Nanobody mutations against a family I36 peptidase inhibitor

The target is a peptidase inhibitor of family I36 from Kibdelosporangium aridum, possibly a single domain of it.

Target sequence: MAALGTAAVIFTGTAAAADADTAGRASGGVNPRTGGILADYNGRIIDLSQGWAGATVCMEQDDASVRCYDDVAEYRAAEKVSGLDSQPGTLDLSDCKDGYFCIWDNMGWVGYLHGWRAPGNKELADYGLRDRANGVANKRDKEGRLVDFRTFMRDPVLKVPAGHGDPDLGSRDDYPGGGHWRDKADKVELD

Starting nanobody: QVQLVESGGGLVQAGGSLRLSCAASRRLDSFIFVAWFRQAPGKEREFVAKIRWGNGDTTYGDSVKGRFTISRDNAEYLVYLQMDSLKPEDTAVYYCAATHNFYATTKEEDYDYWGQGTQVTVSS

The predicted pose of the binder on its target:
Amino acid sequence: MAALGTAAVIFTGTAAAADADTAGRASGGVNPRTGGILADYNGRIIDLSQGWAGATVCMEQDDASVRCYDDVAEYRAAEKVSGLDSQPGTLDLSDCKDGYFCIWDNMGWVGYLHGWRAPGNKELADYGLRDRANGVANKRDKEGRLVDFRTFMRDPVLKVPAGHGDPDLGSRDDYPGGGHWRDKADKVELD
Amino acid sequence: QVQLVESGGGLVQAGGSLRLSCAASRRLDSFIFVAWFRQAPGKEREFVAKIRWGNGDTTYGDSVKGRFTISRDNAEYLVYLQMDSLKPEDTAVYYCAATHNFYATTKEEDYDYWGQGTQVTVSS
Repeated sequence: MAALGTAAVIFTGTAAAADADTAGRASGGVNPRTGGILADYNGRIIDLSQGWAGATVCMEQDDASVRCYDDVAEYRAAEKVSGLDSQPGTLDLSDCKDGYFCIWDNMGWVGYLHGWRAPGNKELADYGLRDRANGVANKRDKEGRLVDFRTFMRDPVLKVPAGHGDPDLGSRDDYPGGGHWRDKADKVELD
Repeated sequence: QVQLVESGGGLVQAGGSLRLSCAASRRLDSFIFVAWFRQAPGKEREFVAKIRWGNGDTTYGDSVKGRFTISRDNAEYLVYLQMDSLKPEDTAVYYCAATHNFYATTKEEDYDYWGQGTQVTVSS
């Protein structure tokens, strides 16, 4: 037990701080200090607004918890996602499961992936995704929307109808004022 | 604004072959489905073929099944319609269409973007 006590010195410096910030809080809840969304990653709770701690995929679960994974391969295995469309020269949407609205931070449905099932407003800063959306897929049965917060003008809105998606928001020309939707969205609205 | 451009149309003898191509101002692999429709004089627009870009799955209209082949070029981001054993009733303007709709069917209202069309004329 003395060796474990000595290892606790390491725990004192890091574990106490992490425990104080997220102790006793459930995945899918909100960190009251930051407003960030809490997620389960490798057996610990992380605050997504503070960075994903090495995770690249975070998925809302049926019970409203959020689970994160190291990469797409781990995610596919754990949540039984087939990836059947991953032939050379093709883009693959299967990583956005049926019933989900999904965002990727790179074009081509790659990069940091977050998926939501539940309706409501999702402030992307709380997920660490503000101004990073570049791919979108809506496999829910109701409209979703990307919203860009603008000072001194109406907030632009991109409607994403049920069953629709776009792997490259940077190539869209329907952003007000002649821009594009790459790296613009601040909020997702899910009906 | 996304624009689709068909090419390869022309005059061909019955029993002959022709290959149509579809290109877009935005890479075609950014769409879920790319399809061909056609409209003969005095008729409604009719579904010909569609391909799901991601996995290459294809669907054909009954009147062309076995004679026409839709395919994709992953390197050039093009879609082709190979038309073999052409008949005079294949005479029509052929349109390329594309959509972001995961669940698009053979109905033209499921497609978001359309080309101007290319004429195919099959003489006897």

All structures and binding outcomes here are computed predictions, and none comes from an experiment.

The first mutant combines W53E in CDR2 with H100V in CDR3, and is predicted to bind far worse than the starting design. In that design, W53 only grazes target T90, while H100 hydrogen bonds to the backbone of target G165 and rests against D166. The mutant has no reliable pose, and neither mutation can be blamed alone. The starting design remains the current lead.

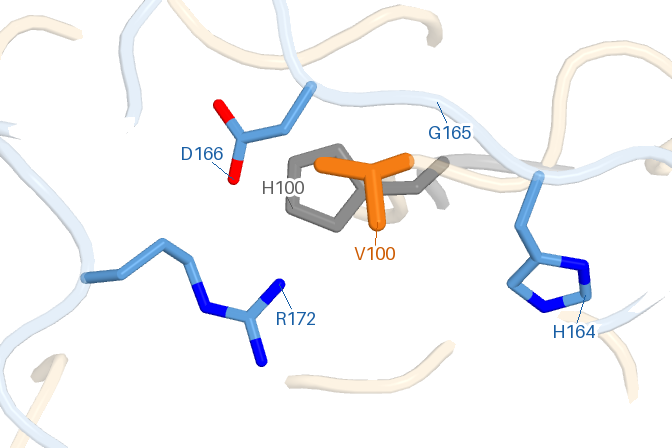
H100V beside target H164, G165 and D166, with the old side chain in gray, the new one in orange and target residues in blue. Dashes in these pictures mark polar contacts in a single prediction; the text goes by what most predictions agree on, which may be fewer bonds.

With N101W and F102K in CDR3, predicted binding is greatly reduced. Binder N101 lies against target H164, and F102 sits among target L93, A137, K139 and G163 to G165, with a backbone hydrogen bond to G163. Placing a charged lysine near K139 could be costly, as could the bulky tryptophan, but no dependable complex emerges to check this. Both are dropped.

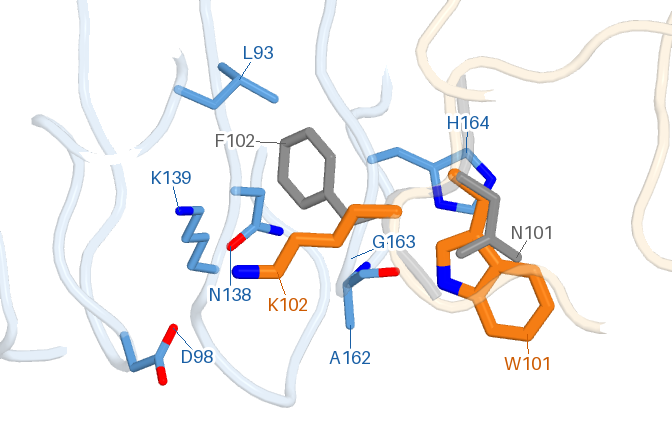
F102K and N101W overlaid on the earlier pose, near target L93, K139 and H164.

I32L in CDR1 has a strongly negative predicted effect and is discarded. The isoleucine packs against target W109, whereas the leucine mutant cannot be placed with confidence. The two side chains are equal in size and similarly hydrophobic, so the position of the branch may matter here.

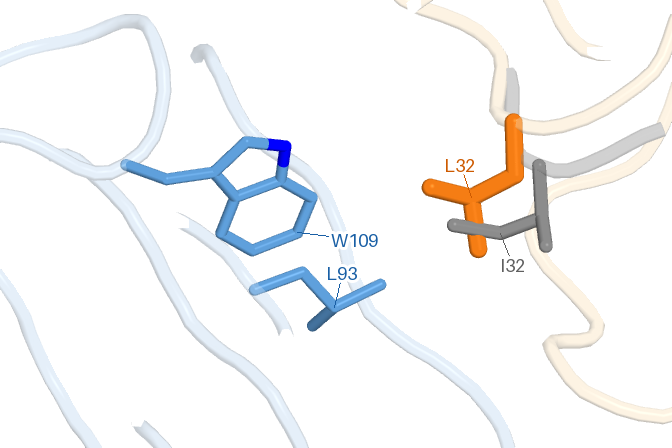
I32L with target L93 and W109.

F102Y makes the modelled interaction much weaker, so the phenylalanine stays. Tyrosine adds only a hydroxyl, yet no convincing pose remains. The site between target L93, K139 and G163 probably lacks either room or a hydrogen-bond partner for that polar tip.

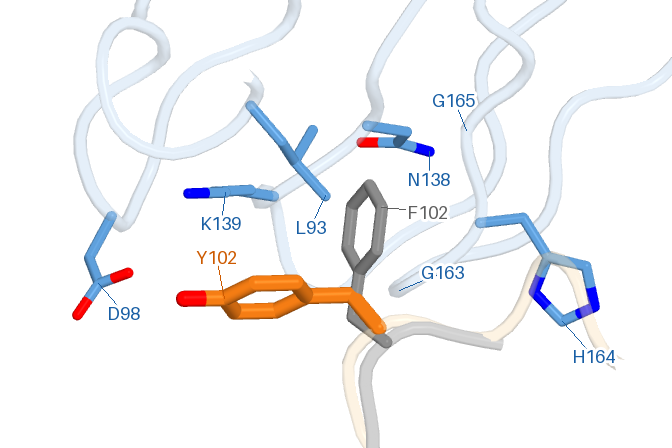
F102Y among target L93, D98, K139 and G163.

F102I is predicted to bind better and becomes the current lead. Isoleucine touches the same target residues as phenylalanine and keeps the backbone bond to G163, which suggests that a compact, branched hydrophobe fits more comfortably. The gain comes even though binder R26 loses its salt bridge to target D166 and hydrogen bonds to D168 and S171.

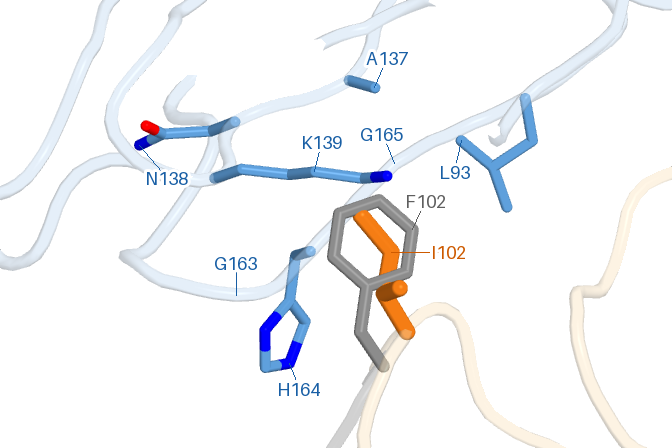
F102I among target L93, A137, K139 and G163.

R52Y in CDR2 and D112E in CDR3 together improve predicted binding, and both are carried forward. The arginine scarcely reaches target D92 and L93, while the tyrosine hydrogen bonds to D92 and lies against the nonpolar L93. Glutamate, one carbon longer than aspartate, turns a marginal contact with target H164 into a hydrogen bond. Either mutation or both may supply the gain.

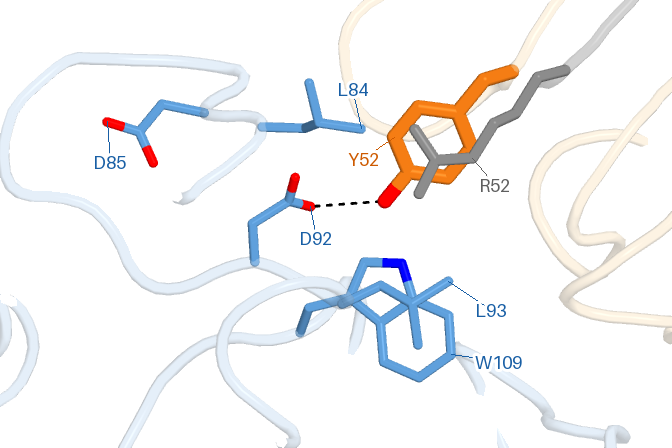
R52Y near target D92, L93 and W109.

The I102Y mutant is far inferior to the current lead by the score and is set aside. The isoleucine's fit against target A137, K139 and G163 gives way to an uncertain pose. Tyrosine now fares badly in two backgrounds, consistent with a site that disfavors a long, polar-tipped ring.

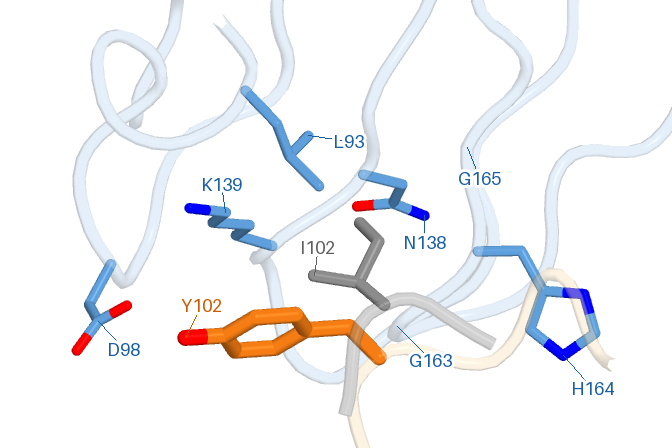
I102Y among target L93, D98, K139 and G163.

Pairing Y52I with I102W sharply reduces predicted binding, and neither is kept. Isoleucine at 52 cannot make the tyrosine's hydrogen bond to target D92, and tryptophan may overfill the site around 102. With no trustworthy pose, both explanations are tentative.

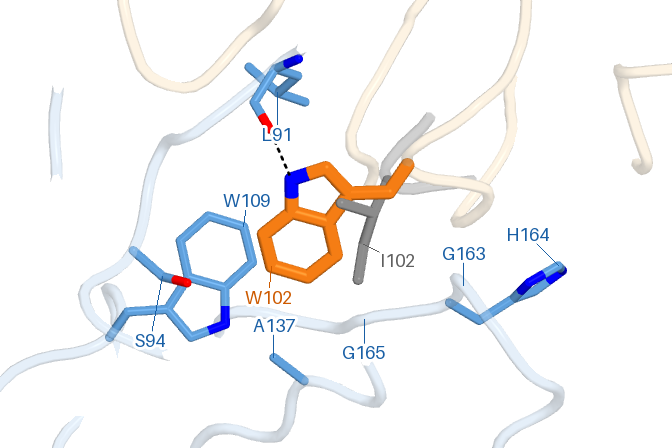
I102W near target W109, A137 and G163 to G165.

With R26S in CDR1 and N101V, the modelled interaction gets weaker, leaving the current lead in place. R26 touches target S171 and hydrogen bonds to its backbone, despite lying near the positively charged R172. The short serine merely brushes target D173. Valine keeps the contact with target H164. Elsewhere, binder Y52 loses its bond to D92, and binder D29 comes close to target D168, another negative charge. These changes may outweigh new packing by binder S30 and H100.

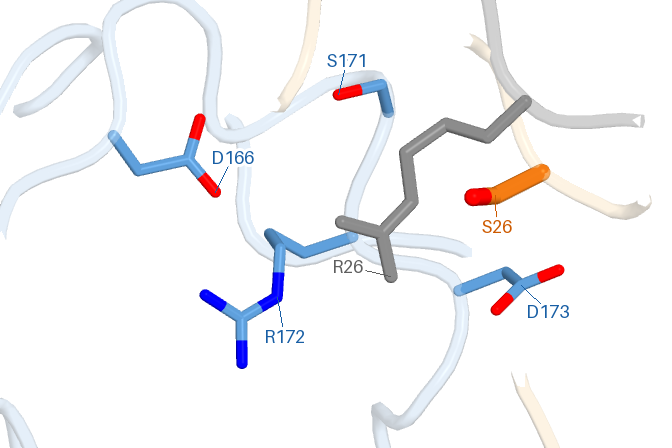
R26S with target D166, S171, R172 and D173.

Y52L and N55S, both in CDR2, leave predicted binding essentially unchanged and are not adopted. Leucine gives up target D92 and L93 to lie against G89, while position 55 trades packing against target D85 for a hydrogen bond to the G89 backbone. The new contacts seem to compensate for the old.

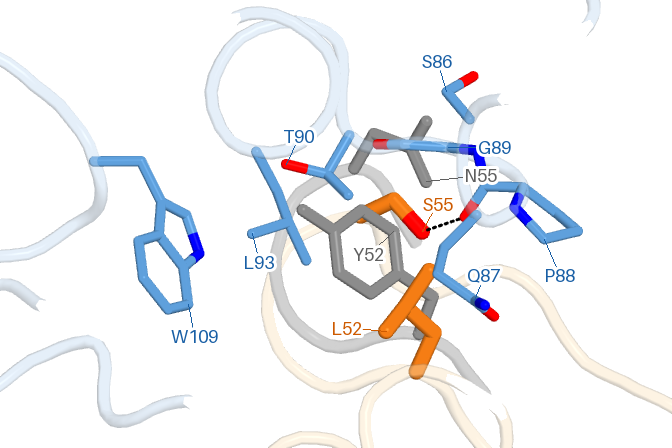
Y52L and N55S near target S86 to T90 and L93.

For Y52F with N101P, the predicted effect is strongly negative, and the pair is rejected. Phenylalanine lacks the hydroxyl for bonding to target D92. Proline, replacing the asparagine beside target H164, may distort CDR3 between its backbone bonds to G163 and G165. The pose is too uncertain to separate these possibilities.

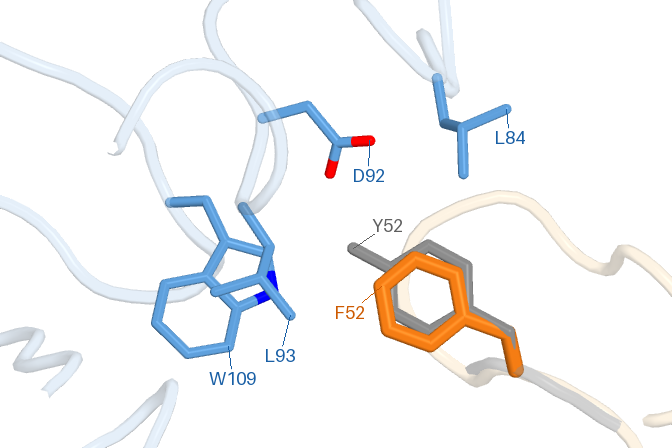
Y52F overlaid on the earlier pose, with target D92, L93 and W109.

The mutant carrying D57S in CDR2 and N101V is superior by the score and becomes the current lead. D57 hardly touches target L84, whereas serine hydrogen bonds to D85 and removes a negative charge near that acidic residue. Valine again sits against target H164. Binder Y103 shifts from target G163 to K139 and gains a hydrogen bond to D98, while I102 loses contact with L93 and R26 loses its bond to the S171 backbone. N101V also appears in a weaker mutant, so its own contribution is unclear.

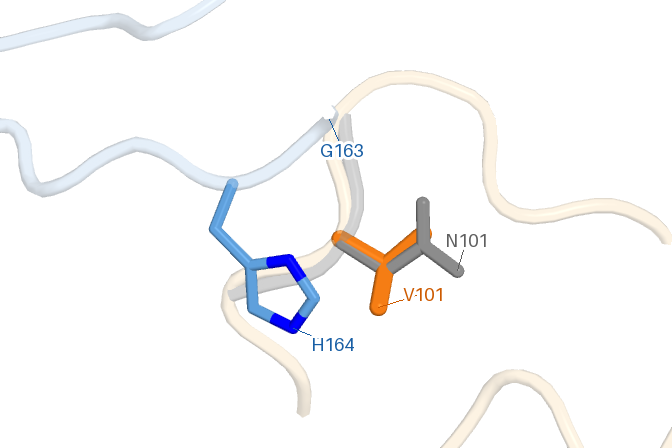
N101V beside target G163 and H164.

V101H is predicted to bind worse, so valine is retained. Both side chains pack against target H164, and the visible differences lie elsewhere. Binder Y103 returns to G163 and loses its bond to D98, and Y52 no longer packs against D92, although I102 regains L93. The larger ring may nudge the loop into a less favorable arrangement.

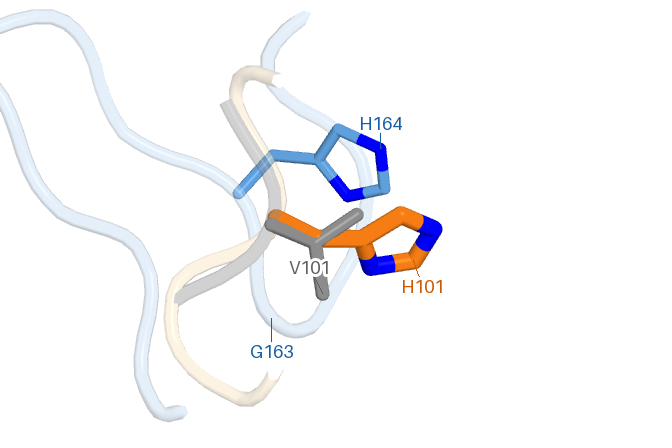
V101H beside target G163 and H164.

F31W in CDR1 with I102S greatly weakens the modelled interaction, and neither is taken forward. F31 has only a glancing contact with target P167, while I102 is surrounded by target residues. Losing that packing to a small, polar serine is a plausible cause, but there is no credible pose, and the tryptophan may contribute.

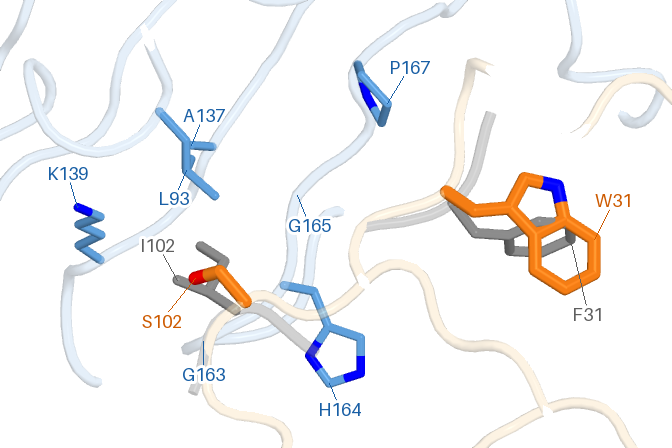
I102S and F31W overlaid on the earlier pose, near target A137, K139, G163 and P167.

With H100S, predicted binding is about the same, and the current lead keeps its histidine. Serine gives up the packing against target G165 and D166 but preserves the backbone-to-backbone hydrogen bond with G165. The main chain therefore appears to matter more here than the ring.

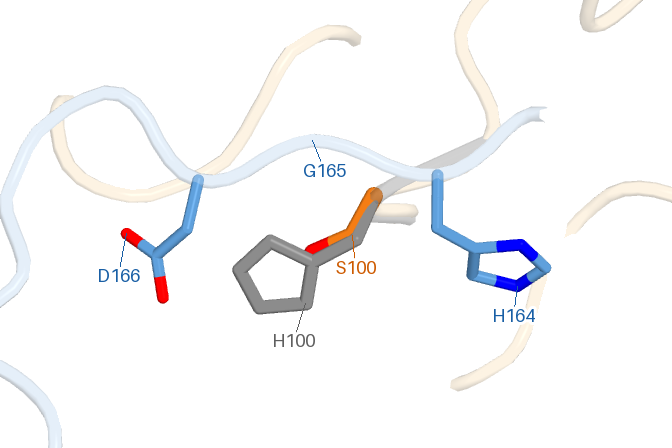
H100S with target H164, G165 and D166.

The best design overall carries R52Y, D57S, N101V, F102I and D112E. It has a confidently modelled interface and is predicted to bind far better than the start.

Final nanobody: QVQLVESGGGLVQAGGSLRLSCAASRRLDSFIFVAWFRQAPGKEREFVAKIYWGNGSTTYGDSVKGRFTISRDNAEYLVYLQMDSLKPEDTAVYYCAATHVIYATTKEEDYEYWGQGTQVTVSS

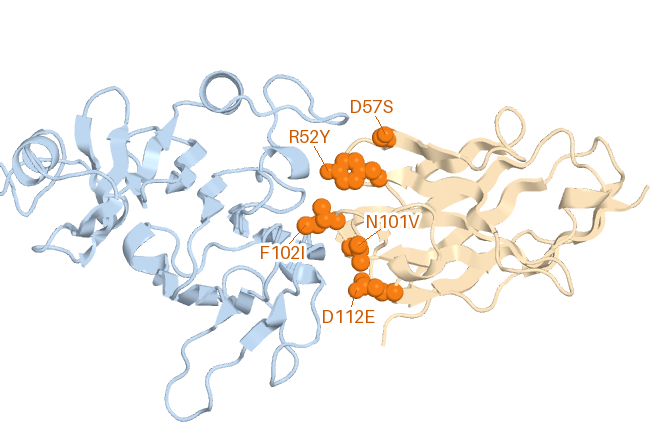
The final complex, with the target in pale blue, the binder in pale orange and the mutated side chains as orange spheres.

The predictions favor a binder whose CDR3 backbone pairs with target G165 and G163 through positions 100 and 102. Position 100 accepts histidine or serine, while 102 does best with a compact hydrophobe, isoleucine. Valine is preferred to histidine at 101, with Y103 reaching target D98, and isoleucine is strongly preferred to leucine at 32, against W109. Around this core, the favored design hydrogen bonds from Y52, S57 and E112 to target D92, D85 and H164, respectively, though none of these mutations is tested alone and L52 with S55 does about as well. The clearest things to avoid are tyrosine at 102 and leucine at 32. Lysine, tryptophan or serine at 102, proline or tryptophan at 101, and serine at 26 also look unfavorable, on the evidence of paired mutations only.